# Designing a minibinder for an arginine-rich face of a DUF2271 protein

How do you grip a surface covered in long, flexible, positively charged side chains? That is the problem posed by this site on a DUF2271 domain-containing protein from Gammaproteobacteria. Arginine and lysine offer charged tips for salt bridges and greasy stems for packing, but water competes for the tips, and holding either side chain still costs entropy.

Target sequence: MRSLIRTSVLAASLAAAGLAQATSVQVDFEIPRPDAERYAKPYVAIWAENGRESEHLLIWHLQGEKDKWLSDLRRWWRKIGRYDHHVDGLTGATKGAGHYSETFDVNDNWDKFTLYLEAARENGGRSLVKSKIDLSKGQSEYRIPAEDELGDILITIK

Starting binder, a helical design of 63 residues: QLSEEEYRDRYNELFERFYEEYKGDERFQEFADEIDYSNLDYRELYEELLKFVEKFREKEEEQ

All structures and outcomes here come from a computational model, so treat them as plausible predictions that no experiment has checked. Each mutant is built from and compared with the reference, meaning the best design so far.

## Around the three binder helices

Looking at L45M, the predicted binding verdict is unfavorable. In helix 3, leucine only grazes target R74, whereas methionine rests against it. However, the binder settles differently, gaining some contacts but losing the salt bridges from its E5 and E16 to target K68 and R82. That trade may outweigh the closer packing.

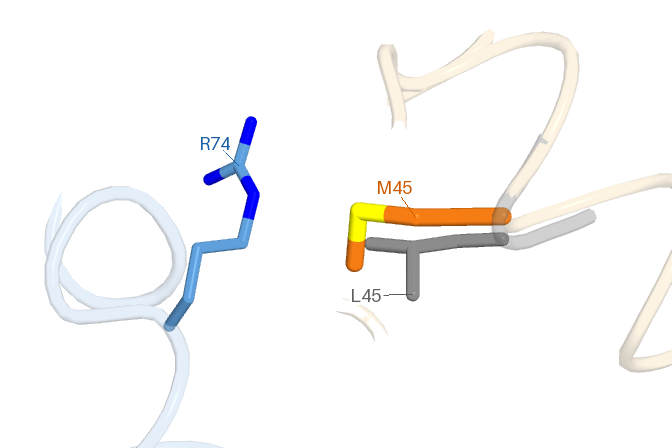
L45M near target R74, with the old binder overlaid on the new pose: old side chain gray, new one orange, target residues blue. The close-ups each come from a single predicted structure, whose polar contacts are dashed; a bond that most other predictions lack is treated as absent in the text.

Together, E5W, A32L and S38Y probably impair binding severely. In the reference, binder E5 pairs with target K68, A32 lies against target R78, and S38 hydrogen-bonds to target R74 and R126. All three replacements are bulkier, so crowding is plausible, but the model cannot place this mutant reliably and no single culprit emerges.

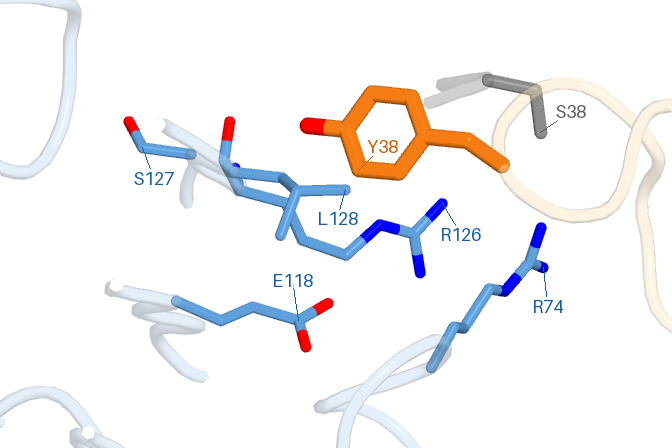
S38Y with target R74, E118, R126, S127 and L128.

With R8M, the binder is likely tighter than the reference. Arginine in helix 1 leans on target W69 and forms a salt bridge with target D72. Methionine gives up that bridge but nestles against both K68 and W69, while binder D9 gains a salt bridge to K68. A neutral, flexible chain may suit this spot beside a lysine and an indole ring. This mutant becomes the reference.

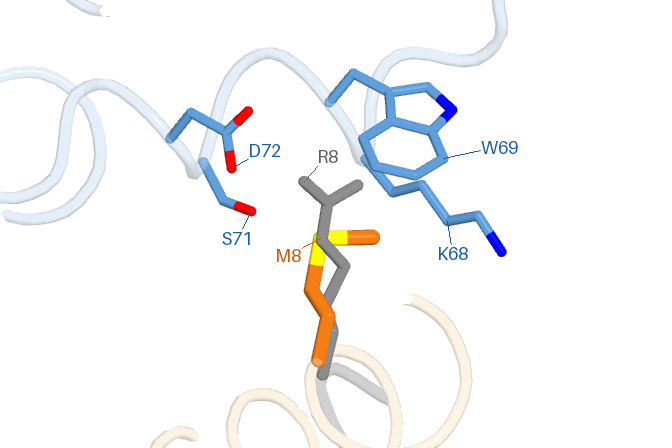
R8M among target K68, W69, S71 and D72.

In summary, F28V is a predicted improvement. Neither residue at this helix 2 position keeps contact with the target, so the effect is presumably indirect. Binder E20 gains a salt bridge to target R82, binder Y19 switches its hydrogen bond from target Y83 to R78, and binder Q29 lets go of R78. V28 is carried forward.

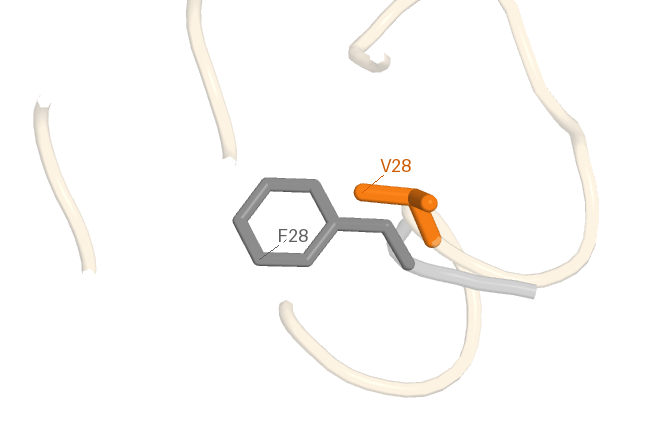
F28V, with no target residue near enough to draw.

The takeaway for E4Y is that modelled binding holds steady. Both side chains stay clear of the target, which fits the neutral result, although binder S38 loses its backbone hydrogen bond to target R126. The reference keeps E4.

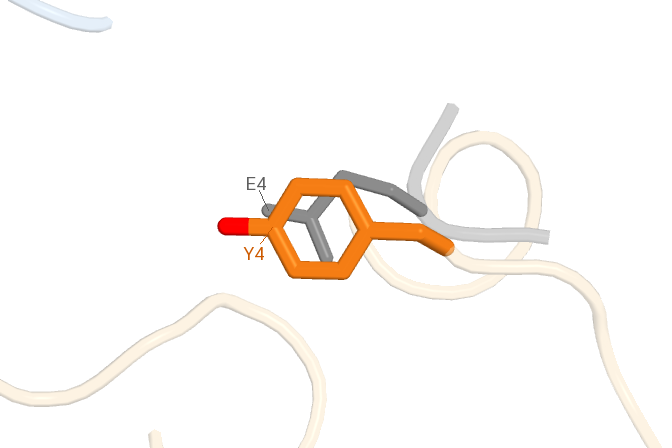
E4Y, with no target residue in drawing range.

## The surface facing target R78 and R82

For F15D, E16W and Y37D together, the computed verdict is favorable. Binder F15 lies against target R78, whereas aspartate forms salt bridges with both R78 and R82. W16 rests on R82, as the glutamate did, and D37 retains little of the tyrosine's contact with target L128. Binder Y19 now hydrogen-bonds to target K79, and binder D33 loses its bridge to R78.

A carboxylate between arginines, with an aromatic face alongside, makes chemical sense, though the substitutions cannot be credited separately. All three enter the reference.

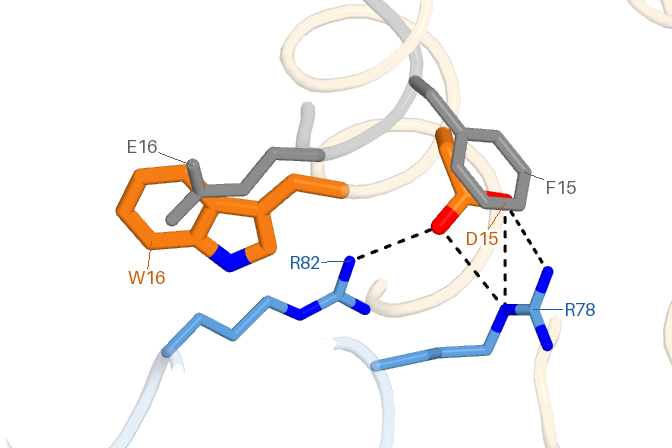
F15D and E16W beside target R78 and R82.

Combining D9E, Y19I and Y42Q probably weakens binding a great deal. The longer E9 loses the aspartate's salt bridge to target K68. I19 only brushes target R78 and cannot replace the tyrosine's hydrogen bond to K79. Q42 preserves the hydrogen bond to target D72, so suspicion falls mainly on the other two.

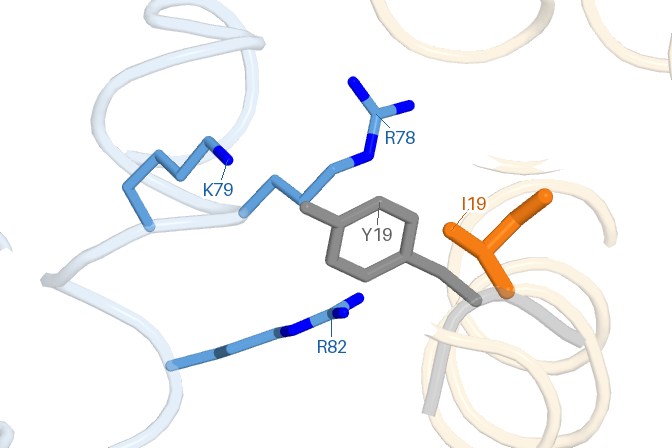
Y19I near target R78, K79 and R82.

Y19K alone likely leaves the binder far looser than the reference. A ring that lies along target R78 and hydrogen-bonds to K79 gives way to a positive charge beside R78. Binder D15 also loses its bridge to that arginine, although D33 regains one. Lost ring packing, compounded by repulsion, is a reasonable explanation.

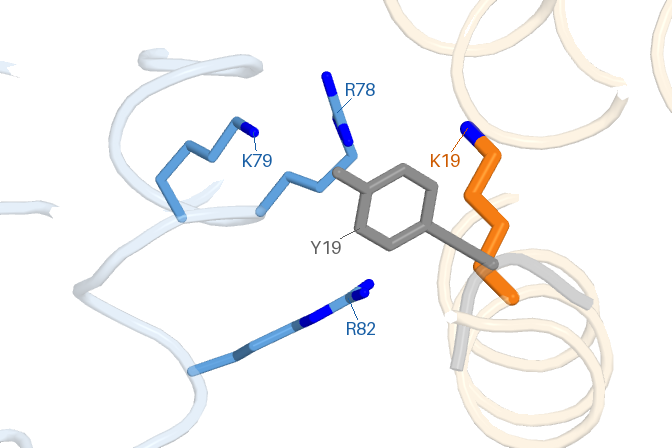
Y19K alongside target R78, K79 and R82.

## The end of helix 2 and the following loop

N39E sums up as a neutral change in the predictions. Binder N39 hydrogen-bonds to the backbone and side chain of target R126. Glutamate loses these bonds and sits near the similarly charged target D148, while binder S38 also releases R126. The contacts do not explain why this costs so little.

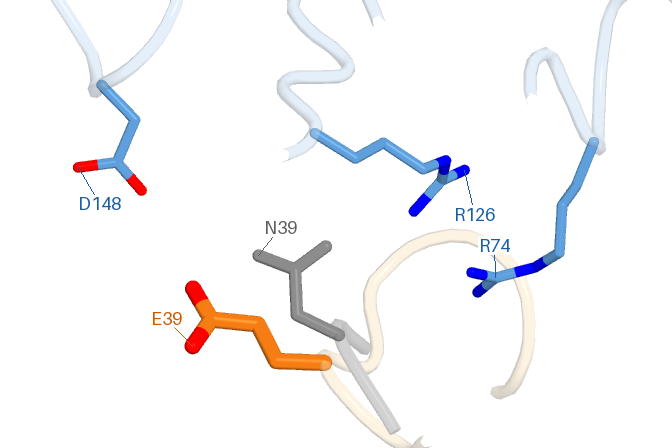
N39E with target R74, R126 and D148.

With N39H, expected binding again holds steady. Histidine makes only glancing contact with target D148, and the same bonds to R126 disappear. Both results suggest that these loop bonds are dispensable. N39 stays in the reference.

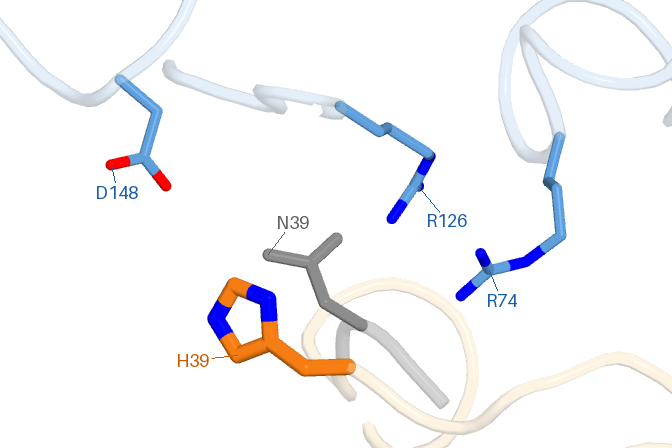
N39H with target R74, R126 and D148.

Looking at D36I, the modelled verdict is strongly unfavorable. Binder D36 forms salt bridges with target R74, R75 and R78. Isoleucine fits against the same arginines and keeps the backbone hydrogen bond to target R126, but offers no countercharge. Binder I35 also loses its backbone bond to R74. Nonpolar contact appears to be a poor substitute within such concentrated positive charge.

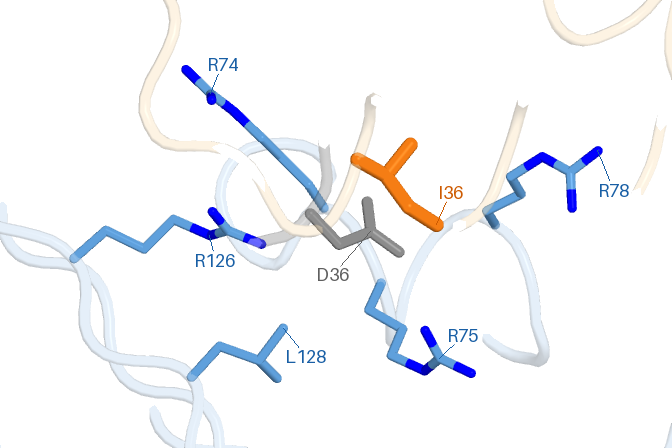
D36I amid target R74, R75, R78, R126 and L128.

## Helix 1 and the arginine cluster

The trio E5A, Y19H and Y42H probably impairs binding heavily. Alanine gives up the salt bridge and most of the contact with target K68. H19 still lies against target R78 but lacks the tyrosine's bond to K79, while H42 maintains the bond to target D72. The losses at binder positions 5 and 19 could both contribute.

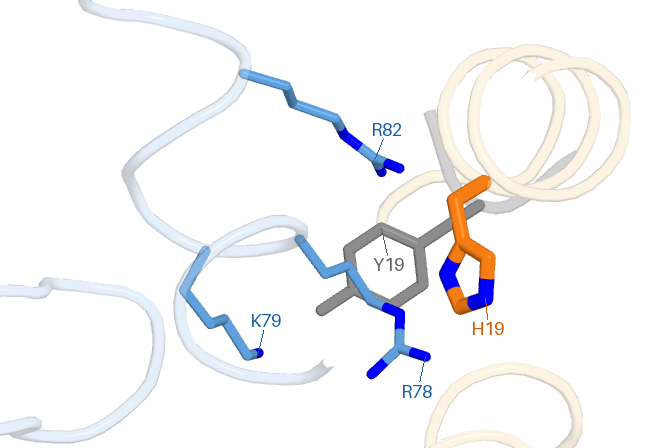
Y19H beside target R78, K79 and R82.

D36E likely makes the binder much looser than the reference. Glutamate keeps the salt bridges to target R75 and R78 but misses R74. Binder I35 and S38 lose their backbone bonds to R74, and S38 its bond to target R126, although binder L40 gains one to R74. In this setting, an extra methylene seems enough to upset the surrounding network.

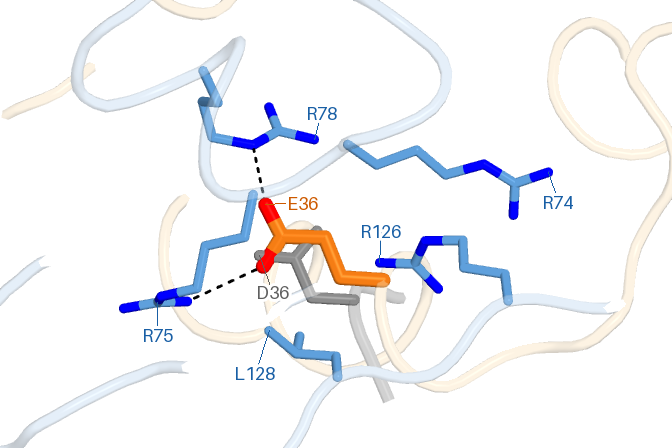
D36E amid target R74, R75, R78, R126 and L128.

Taken together, E5K, K23V and D37A amount to a large predicted setback. K5 touches target K68 and W69 but replaces attraction to K68 with repulsion. V23 and A37 lose only faint contacts, with target R52 and Y83 and with L128 respectively. The charge reversal is a natural suspect, but it is not isolated, and binder I35 and S38 again lose their backbone bonds to target R74.

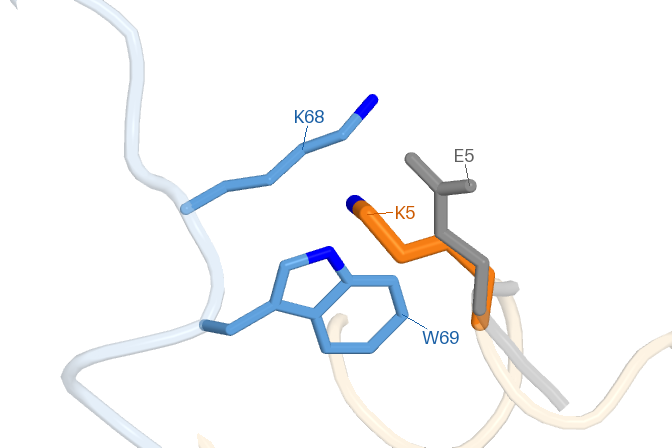
E5K next to target K68 and W69.

## The rim and the center of the site

The takeaway for G24T is that predicted binding hardly moves. Glycine in this binder loop just skims target R52, while threonine makes a backbone hydrogen bond to it. Binder M8 meanwhile loses touch with target K68. An exposed bond at the rim may be worth little, and G24 stays.

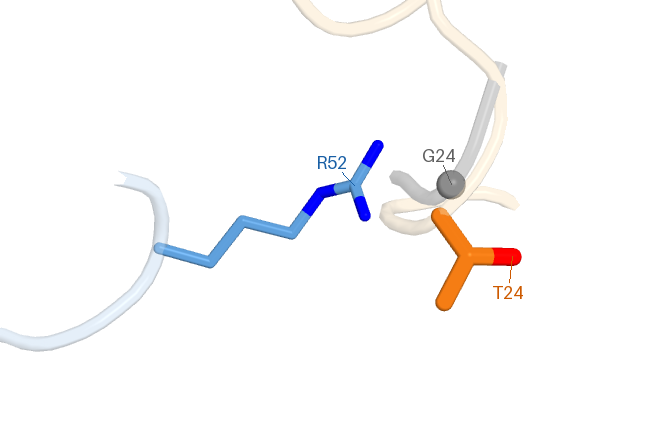
G24T near target R52.

For N12S, the computed verdict is sharply unfavorable. Binder N12 hydrogen-bonds to target S71, whereas serine loses that bond and has only a faint contact with target R82. Binder E5 and M8 also stop resting against target K68. Serine may be too short to hold this part of helix 1 in place.

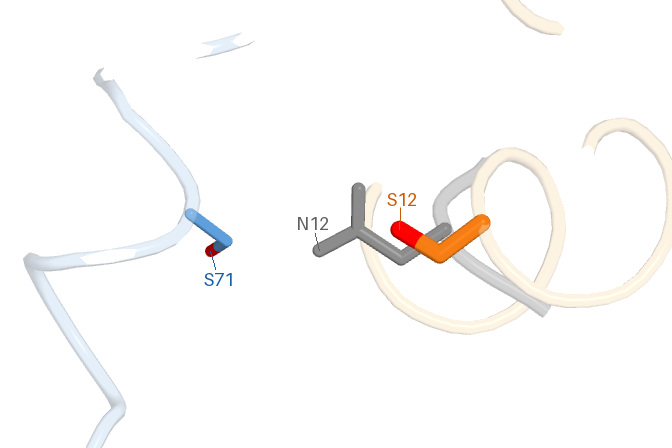
N12S beside target S71.

The combination of M8R, D15F and D36E probably makes little difference to binding. E36 again bridges to target R75 and R78 but not R74, and F15 trades the aspartate's bridges for slight contact with R78. Binder R8 regains its bridge to target D72 and hydrogen-bonds to target S71 and the K68 backbone, while binder N12 releases S71. Binder W16 gains contact with target W77 and R78.

These gains may offset the losses. Since D36E fares so poorly alone, its cost appears to depend on the rest of the interface. The reference is unchanged.

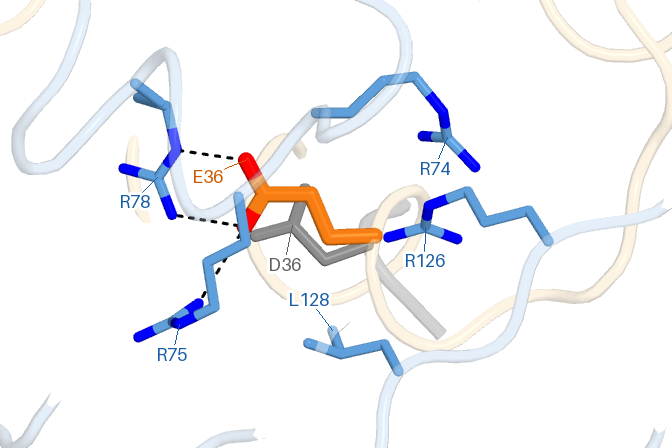
D36E, from the triple mutant, with target R74, R75, R78, R126 and L128.

With K23Q, the binder is likely on par with the reference. Lysine only grazes target R52 and Y83, and glutamine only R52, so little seems to be at stake in this loop. Binder M8 loses its contact with target K68, without evident cost.

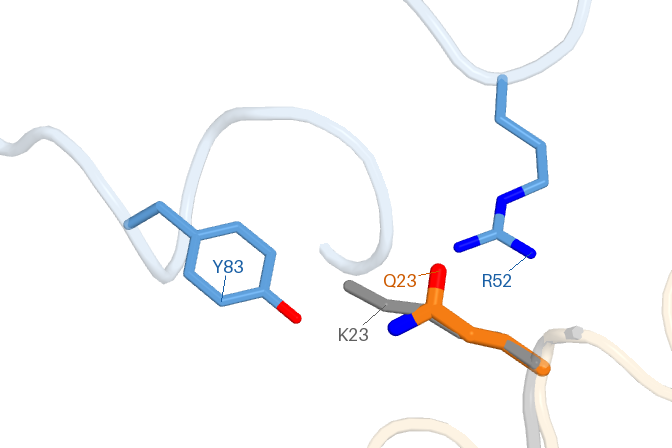
K23Q near target R52 and Y83.

## What this target wants from a binder

The best design carries R8M, F15D, E16W, F28V and Y37D. It is predicted to bind far better than the starting design, and the model is confident about its interface.

Final sequence: QLSEEEYMDRYNELDWRFYEEYKGDERVQEFADEIDDSNLDYRELYEELLKFVEKFREKEEEQ

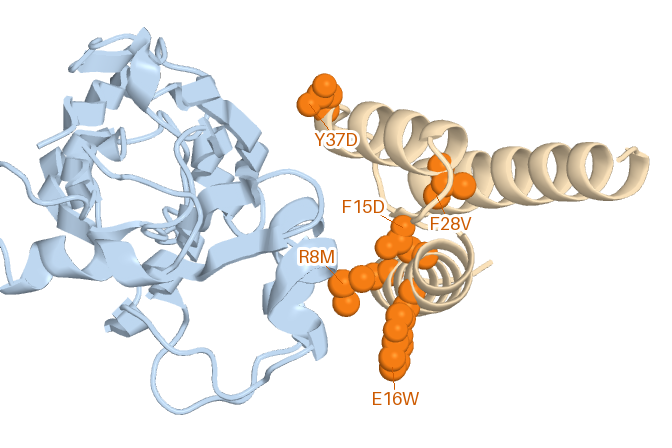
The final complex, target pale blue and binder pale orange, with side chains that differ from the start as orange spheres.

The predictions favor well-placed carboxylates, above all a short one at binder position 36, where aspartate engages target R74, R75 and R78 while the neighboring backbone holds R74. Binder D15, E20 and D33 extend that pairing across target R75, R78 and R82, and binder E5 and D9 meet target K68, though these acids are not tested individually.

Between the charges, the model favors tyrosine at binder position 19, with its ring against target R78, and asparagine at 12 to reach target S71. Methionine suits position 8 beside target W69, and valine at 28 seems to help indirectly. Tryptophan at 16, against target R82, is supported only as part of a combination. Binder positions 4, 23, 24 and 39 tolerate the substitutions tried.

The predictions argue against placing positive charge beside target R78 and possibly K68, shortening binder N12, making D36 nonpolar, or lengthening it without compensating changes. Extra packing is not enough by itself either, as L45M suggests: judge each substitution by what happens across the whole interface.